# Mutating an antibody Fv against CDGSH iron-sulfur domain-containing protein 3

The target was human mitochondrial CDGSH iron-sulfur domain-containing protein 3.

Target sequence: ARDLNPRRDISSWLAQWFPRTPARSVVALKTPIKVELVAGKTYRWCVCGRSKKQPFCDGSHFFQRTGLSPLKFKAQETRMVALCTCKATQRPPYCDGTHRSERVQKAEVGSPL

Starting Fv, numbered sequentially along each chain: VH: QVQLQQSGPRLVRPSQTLSLTCAISGDSVSNSPSSWSWIRQSPSRGLEWLGRTDYRNYWRNEYAVSVKSRITVNPDTSRNQFTLQLNSVTPEDTALYYCARIDYGNDKAGFDYWGQGTLVTVSS VL: QSALTQPASVSGSPGQSITISCTGTSSDIGSGDLVTWYQQHPDKAPKVLLYYVNERASGVSSRFSGSKSGNTASLTISGLQAEDQADYHCSSGPNRNTWVFGGGTKLTVL

A model of the two together, with the target as the first chain:
Amino acid sequence: ARDLNPRRDISSWLAQWFPRTPARSVVALKTPIKVELVAGKTYRWCVCGRSKKQPFCDGSHFFQRTGLSPLKFKAQETRMVALCTCKATQRPPYCDGTHRSERVQKAEVGSPL
Amino acid sequence: QVQLQQSGPRLVRPSQTLSLTCAISGDSVSNSPSSWSWIRQSPSRGLEWLGRTDYRNYWRNEYAVSVKSRITVNPDTSRNQFTLQLNSVTPEDTALYYCARIDYGNDKAGFDYWGQGTLVTVSS
Amino acid sequence: QSALTQPASVSGSPGQSITISCTGTSSDIGSGDLVTWYQQHPDKAPKVLLYYVNERASGVSSRFSGSKSGNTASLTISGLQAEDQADYHCSSGPNRNTWVFGGGTKLTVL
């Protein structure tokens, strides 16, 4: 075949554009953020913990190549809710109280647990 | 104002399936900040959490290890209720059964609304 | 998951303060501040008194307070009143989406 296996070059080139493994989430804050959700509106909860617009995505997962895409969800009612910022909740995107554990409270903001 | 109204039979024979229903008003069973649980109470063991269901993009369930092989908790959005099925019951399953809610939207990890309770006796 | 240990009963006179203990392990009580206290009057469902060790639920008297040290949480009721006679339950959770409860304490007001 004329096309000498560009797979080697393409694989190497493509690897530059895709994360090798997903990074671990980092603790963004140690307390949840209360936000007013609007019924019918779609939100993107930051999974990676690196967004400067917590609790929501600002694109950091993509530009920092974390591999941790935001969690998309649609609000079912208009109300204030507490959204997780420690990124260790067992019920994403909602706070379940995990931020109050000693593991989270002793963690360094910006670091994985 | 949230209310939880329980229904179901009060006498179940050993080896049969215990089935209870919890009807919800003032909230929706599919309201994502809310979580819907079954809890039972007996003099010998006190309160015992059995399992839960909640909706976050899809339905999720979690069950206590002690009953995990026998329990199912099912939501019913059309009737705005959720059910408990506990298979292969024995007299040790005799208890006062409650349904209960947690509202995680309020940053509170406690059961804030409870049903009225249903005393279920498992006896021959 | 282990049950939490509470005294079976506690008594006190009107006006006194009493404390109800709730002892667990480093995996539940000792793992953080996920301790909830419930009050239960006869023939009624439990109602929340305190979230997160010491945060009172709406409408709960300041006579109810909580604390935690190591693997033991405590509920303190000051200025005992007749209506405080009830069962009191502690819980720890969610821990990996599960909850454990204490065995309950019957408070008698003499």

All structures and changes in binding described here were predicted by computation, and none was checked by experiment.

## 1. Heavy S34N + heavy R56L + light G32N

The first design combined heavy S34N + heavy R56L + light G32N, and it came out slightly ahead of the starting Fv in the prediction. Heavy R56, in CDR-H2, had rested against target R91 and Y94 and hydrogen-bonded to the backbone of target P92, which put its positive charge near that of R91. Leucine gave up the hydrogen bond but kept the packing without the charge.

Heavy position 34, in CDR-H1, went from grazing target R91 to grazing R79 as well. Light position 32, in CDR-L1, had skimmed target R100, S101 and E102, and now reached only S101. Elsewhere, heavy R60 gained a hydrogen bond to the backbone of target Q90, while light D33 lost its backbone bond to target R100.

Less repulsion may have helped, although heavy R60 now lay close to target R91, and no single mutation could be credited. All three were carried forward as the parent.

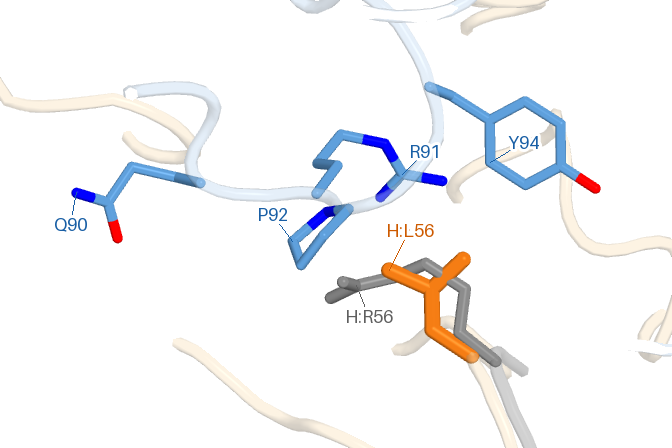
Heavy R56L is shown with target Q90, R91, P92 and Y94, with the old side chain in gray, the new one in orange and target residues in blue. The close-ups each come from a single predicted structure, whose polar contacts are dashed; the discussion ignores those that don't recur across predictions.

## 2. Heavy D107G

With heavy D107G, predicted affinity was higher than the parent's. The aspartate, in CDR-H3, had pressed against target A82, whereas glycine made only faint contact there. Light N97 also stopped packing against target Q90, so added contact did not account for the gain.

A carboxylate is costly to strip of water, and an alanine methyl group offers it little in return. Glycine may have removed that cost, or allowed the loop a more comfortable backbone shape. This design became the parent.

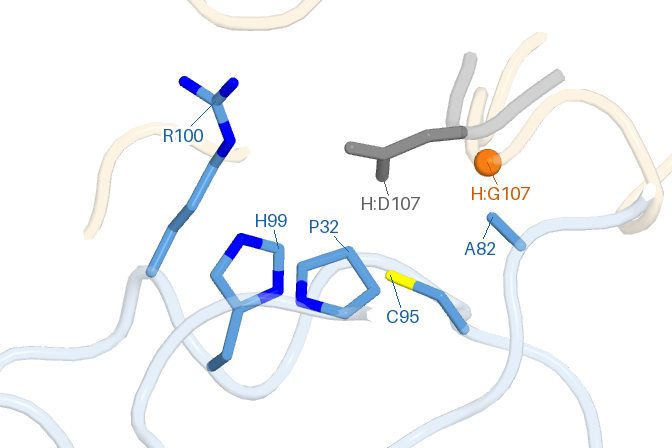
Heavy D107G is shown with target P32, A82, C95, H99 and R100.

## 3. Light N97L

Light N97L was predicted to be harmless but brought no benefit. In CDR-L3, leucine settled against target Q90, which asparagine had only brushed. Neighbouring light R96 gained hydrogen bonds to the backbone of target D96 and G97, while light L34 lost its packing against target G97. These changes may have offset one another, and the parent was retained.

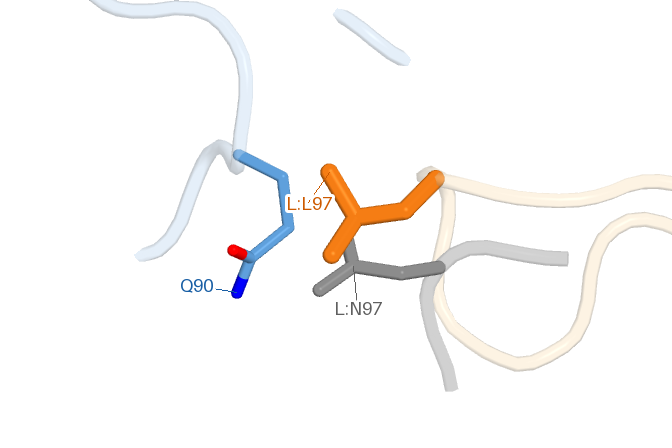
Light N97L appears beside target Q90.

## 4. Heavy R60Y

The design carrying heavy R60Y was expected to be a much weaker binder and was dropped. In the parent, this CDR-H2 arginine hydrogen-bonded to the backbone of target Q90 and sat near the like charge of target R91. The tyrosine variant could not be placed reliably on the target, so its contacts were unknown. A broad, rigid ring may have been hard to fit where a flexible, charged chain had been.

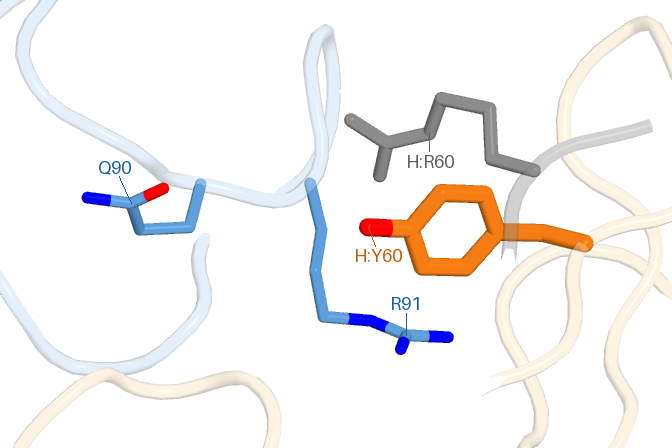
Heavy R60Y is drawn with target Q90 and R91.

## 5. Heavy R60K

Heavy R60K left predicted affinity about where it was, so the parent stayed. Lysine held no persistent contact with the target, giving up arginine's hydrogen bond to Q90. Around target R91, heavy S35 and Y104 gained hydrogen bonds, and heavy R52 gained packing as heavy D54 lost it.

The bond to target Q90 therefore seemed dispensable, and its loss was unlikely to explain the tyrosine result. The position more plausibly accepted a flexible, positive side chain and resisted an aromatic one.

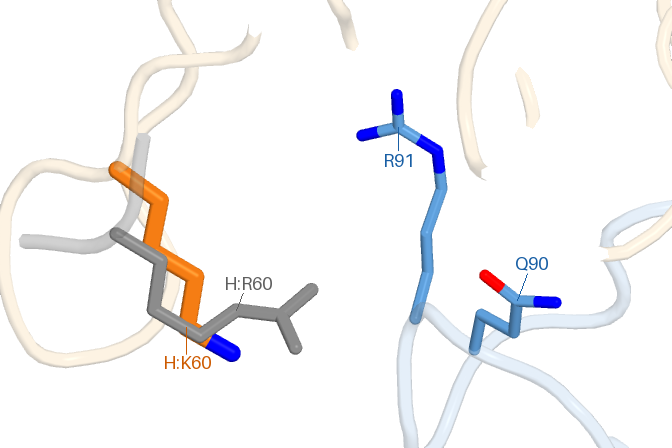
Heavy R60K is drawn with target Q90 and R91.

## 6. Heavy S32A + heavy R60K + light N32G

Together, heavy S32A + heavy R60K + light N32G came out behind in the prediction and were not kept. At heavy position 32, in CDR-H1, alanine preserved the backbone hydrogen bond to target Q76 and the packing against Y94, but the backbone bond to target R91 disappeared. Heavy K60 only grazed target Q90. Light N32 had rested against target S101 in this parent, and the return to glycine left only glancing contacts.

Heavy N106 also lost its hydrogen bond to target R79, and light L34 its packing against target G97. Since heavy R60K alone had been neutral, the cost probably came from the other mutations or from the combination.

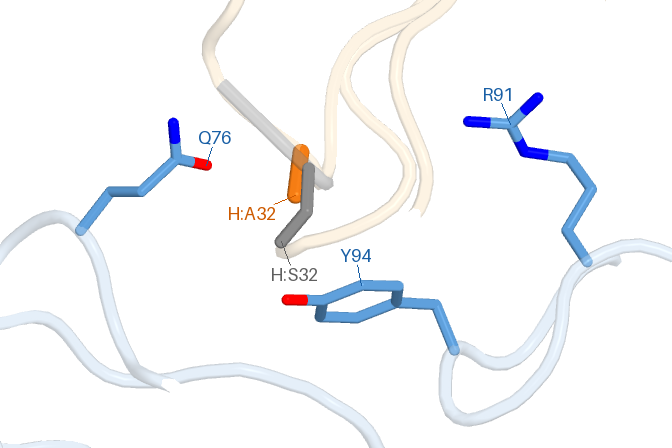
Heavy S32A is shown among target Q76, R91 and Y94.

## 7. Heavy Y55Q

Heavy Y55Q came out level with the parent in the prediction. The CDR-H2 tyrosine had made no lasting contact with the target, and glutamine just reached target Q76. Light N95 gained a backbone hydrogen bond to target Q90 as heavy R60 lost its own bond to that residue. The aromatic ring apparently contributed little to the interface, and the parent remained unchanged.

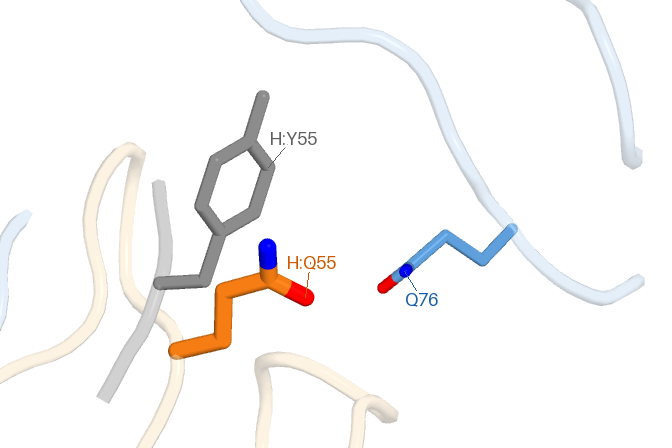
Heavy Y55Q appears beside target Q76.

## 8. Heavy P33G + heavy G107D + light E55K

Predicted affinity was far lower with heavy P33G + heavy G107D + light E55K, and the design was discarded. No dependable model of the complex emerged, leaving only the parent's contacts to interpret. Heavy P33, in CDR-H1, had lain against target Y94, heavy G107 had skimmed target A82, and light E55, in CDR-L2, had formed a salt bridge with target R100.

Each mutation had a plausible cost. Glycine removed proline's ring and stiffness, aspartate reversed the gain of design 2, and lysine put a positive charge where a negative one had paired with arginine. Their shares of the loss could not be separated.

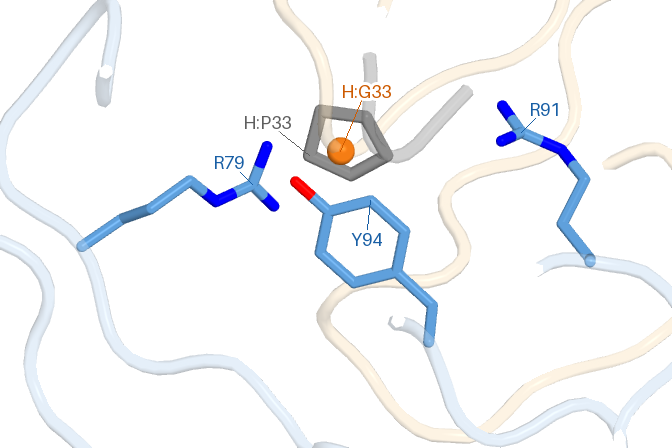
Heavy P33G is shown with target R79, R91 and Y94.

## 9. Heavy P33E

On its own, heavy P33E was predicted to be very harmful, and it was not adopted. Proline had offered target Y94 a compact, nonpolar surface, while the glutamate variant gave no trustworthy bound structure. Both designs that replaced this proline fared badly, suggesting that its packing, its restraint of CDR-H1, or both mattered. Glutamate's charge may have added a penalty of its own.

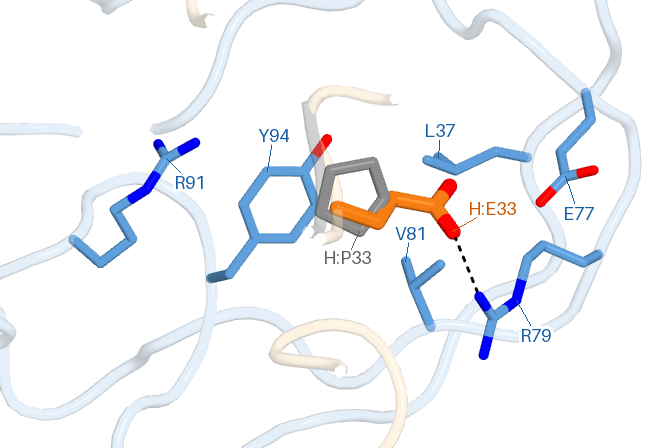
Heavy P33E is drawn among target L37, E77, R79, V81, R91 and Y94.

## 10. Light L34T

Light L34T was expected to make a stronger binder, and it became the parent. In CDR-L1, leucine had leaned on target G97, whereas the shorter threonine scarcely reached it. Nearby, light S31 gained a hydrogen bond to target E102. A glycine presents mostly polar backbone, so a small, polar neighbour may have suited this surface and let the loop settle into the new bond.

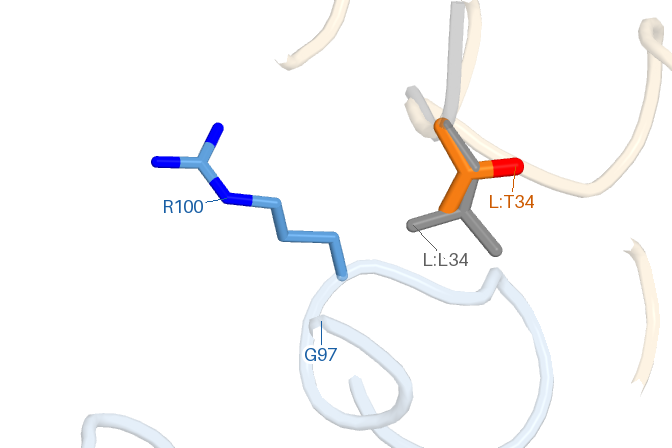
Light L34T is shown with target G97 and R100.

## 11. Light R96G

Light R96G made no appreciable difference to predicted affinity and was left out. This CDR-L3 arginine had no stable partner on the target in the parent, and glycine made only marginal contact with target Q90, R91 and D96. The long, charged side chain appeared to be unnecessary.

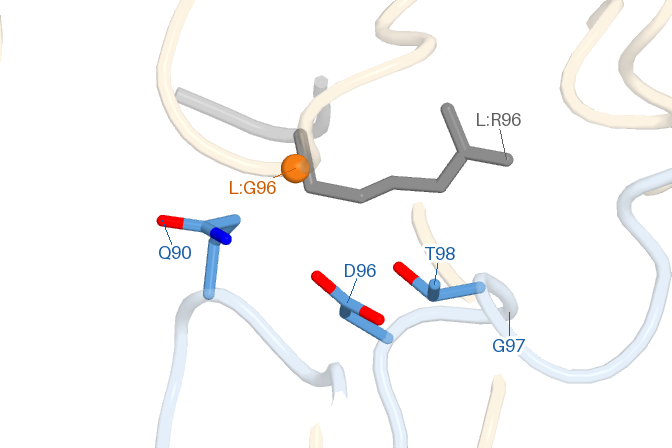
Light R96G appears with target Q90, D96, G97 and T98.

## 12. Heavy A109I

Heavy A109I was predicted to be neither helpful nor harmful, so alanine stayed. Both side chains at this CDR-H3 position packed against target D96. Elsewhere, heavy L56 shifted from target L71 toward R91 and Y94, and heavy S32 lost its contacts with target Y94. Extra hydrocarbon was tolerated, but probably had little to gain against a charged aspartate.

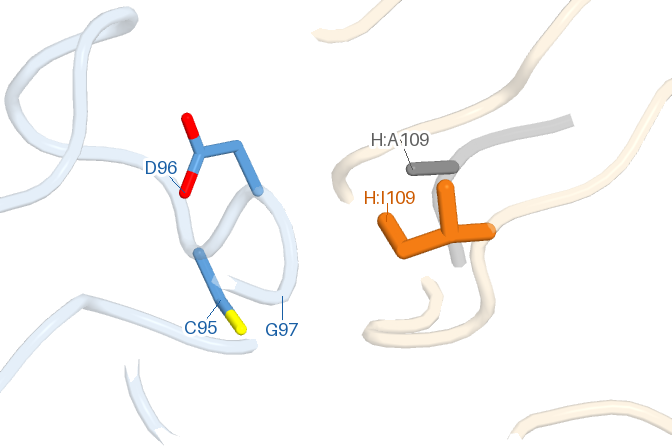
Heavy A109I is drawn with target C95, D96 and G97.

## 13. Heavy S30T

With heavy S30T, the design was expected to bind about as well as the parent, which was kept. This CDR-H1 position hydrogen-bonded to target Q76 through its backbone, and threonine did the same, which likely explained the tolerance. Light R96 picked up contacts with target A88 and T98 but approached the like charge of target R103, and heavy Y104 lost its packing against target Y94.

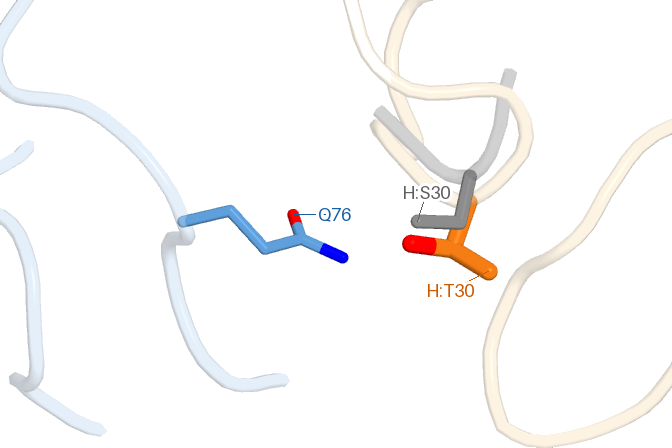
Heavy S30T appears beside target Q76.

## 14. Heavy G107D

Heavy G107D, made alone, came out far behind in the prediction and was rejected. Glycine had lightly touched target A82 and C95, while the restored aspartate formed a salt bridge with target R100. Contacts also shifted in CDR-H1: heavy S30 and N31 lost their hydrogen bonds to target Q76 and E77, although heavy P33 and N34 gained bonds to target R91 and R79.

The result agreed with design 2, since aspartate fared worse than glycine whether it met target A82 or R100. Accommodating the side chain may have disturbed the wider fit by more than a salt bridge could repay.

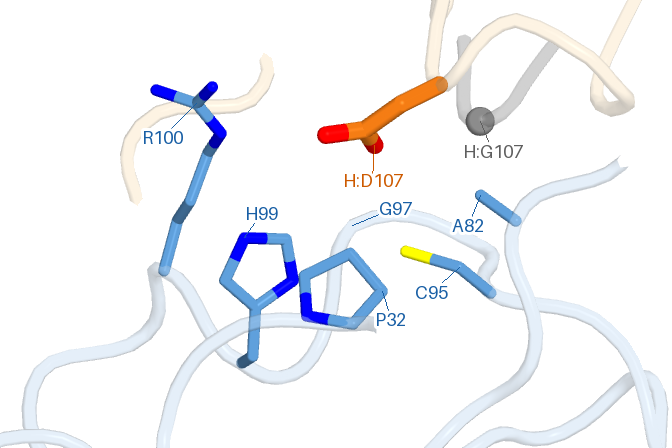
Heavy G107D is shown among target P32, A82, C95, G97, H99 and R100.

## The final design and what the target wants

The best was design 10, carrying heavy S34N + heavy R56L + heavy D107G + light G32N + light L34T. Its predicted affinity was far higher than that of the starting Fv, and its interface was modelled with moderate confidence.

Final Fv: VH: QVQLQQSGPRLVRPSQTLSLTCAISGDSVSNSPNSWSWIRQSPSRGLEWLGRTDYLNYWRNEYAVSVKSRITVNPDTSRNQFTLQLNSVTPEDTALYYCARIDYGNGKAGFDYWGQGTLVTVSS VL: QSALTQPASVSGSPGQSITISCTGTSSDIGSNDTVTWYQQHPDKAPKVLLYYVNERASGVSSRFSGSKSGNTASLTISGLQAEDQADYHCSSGPNRNTWVFGGGTKLTVL

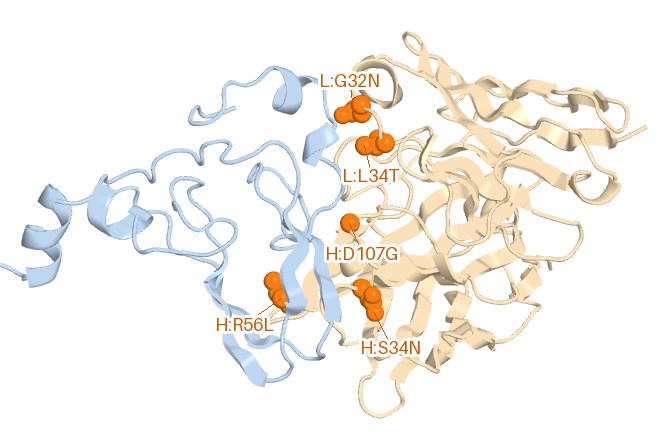
The whole final complex is shown with the target in pale blue, the binder in pale orange and the side chains that differ from the start as orange spheres.

In that model, acidic side chains met the target's arginines: heavy D54 paired with R91, heavy D103 with R79, and light E55 with R100. Heavy S32, P33 and Y104 gathered around target Y94, and heavy L56 lay on the nonpolar patch of target L71, F73 and P93. Hydrogen bonds tied CDR-H1 to target Q76 and E77, heavy G105 to target A82, and light S31 to target E102. Most of these positions were never mutated alone, so their importance was inferred from structure.

The predictions favor keeping that network, with glycine at heavy 107, proline at heavy 33, threonine over leucine at light 34, and arginine or lysine at heavy 60. More tentatively, they favor a nonpolar side chain at heavy 56. The mutations tried at heavy 30, 55 and 109 and at light 96 and 97 made little difference. The predictions argue against glutamate at heavy 33, tyrosine at heavy 60 and aspartate at heavy 107, even when that aspartate can form a salt bridge.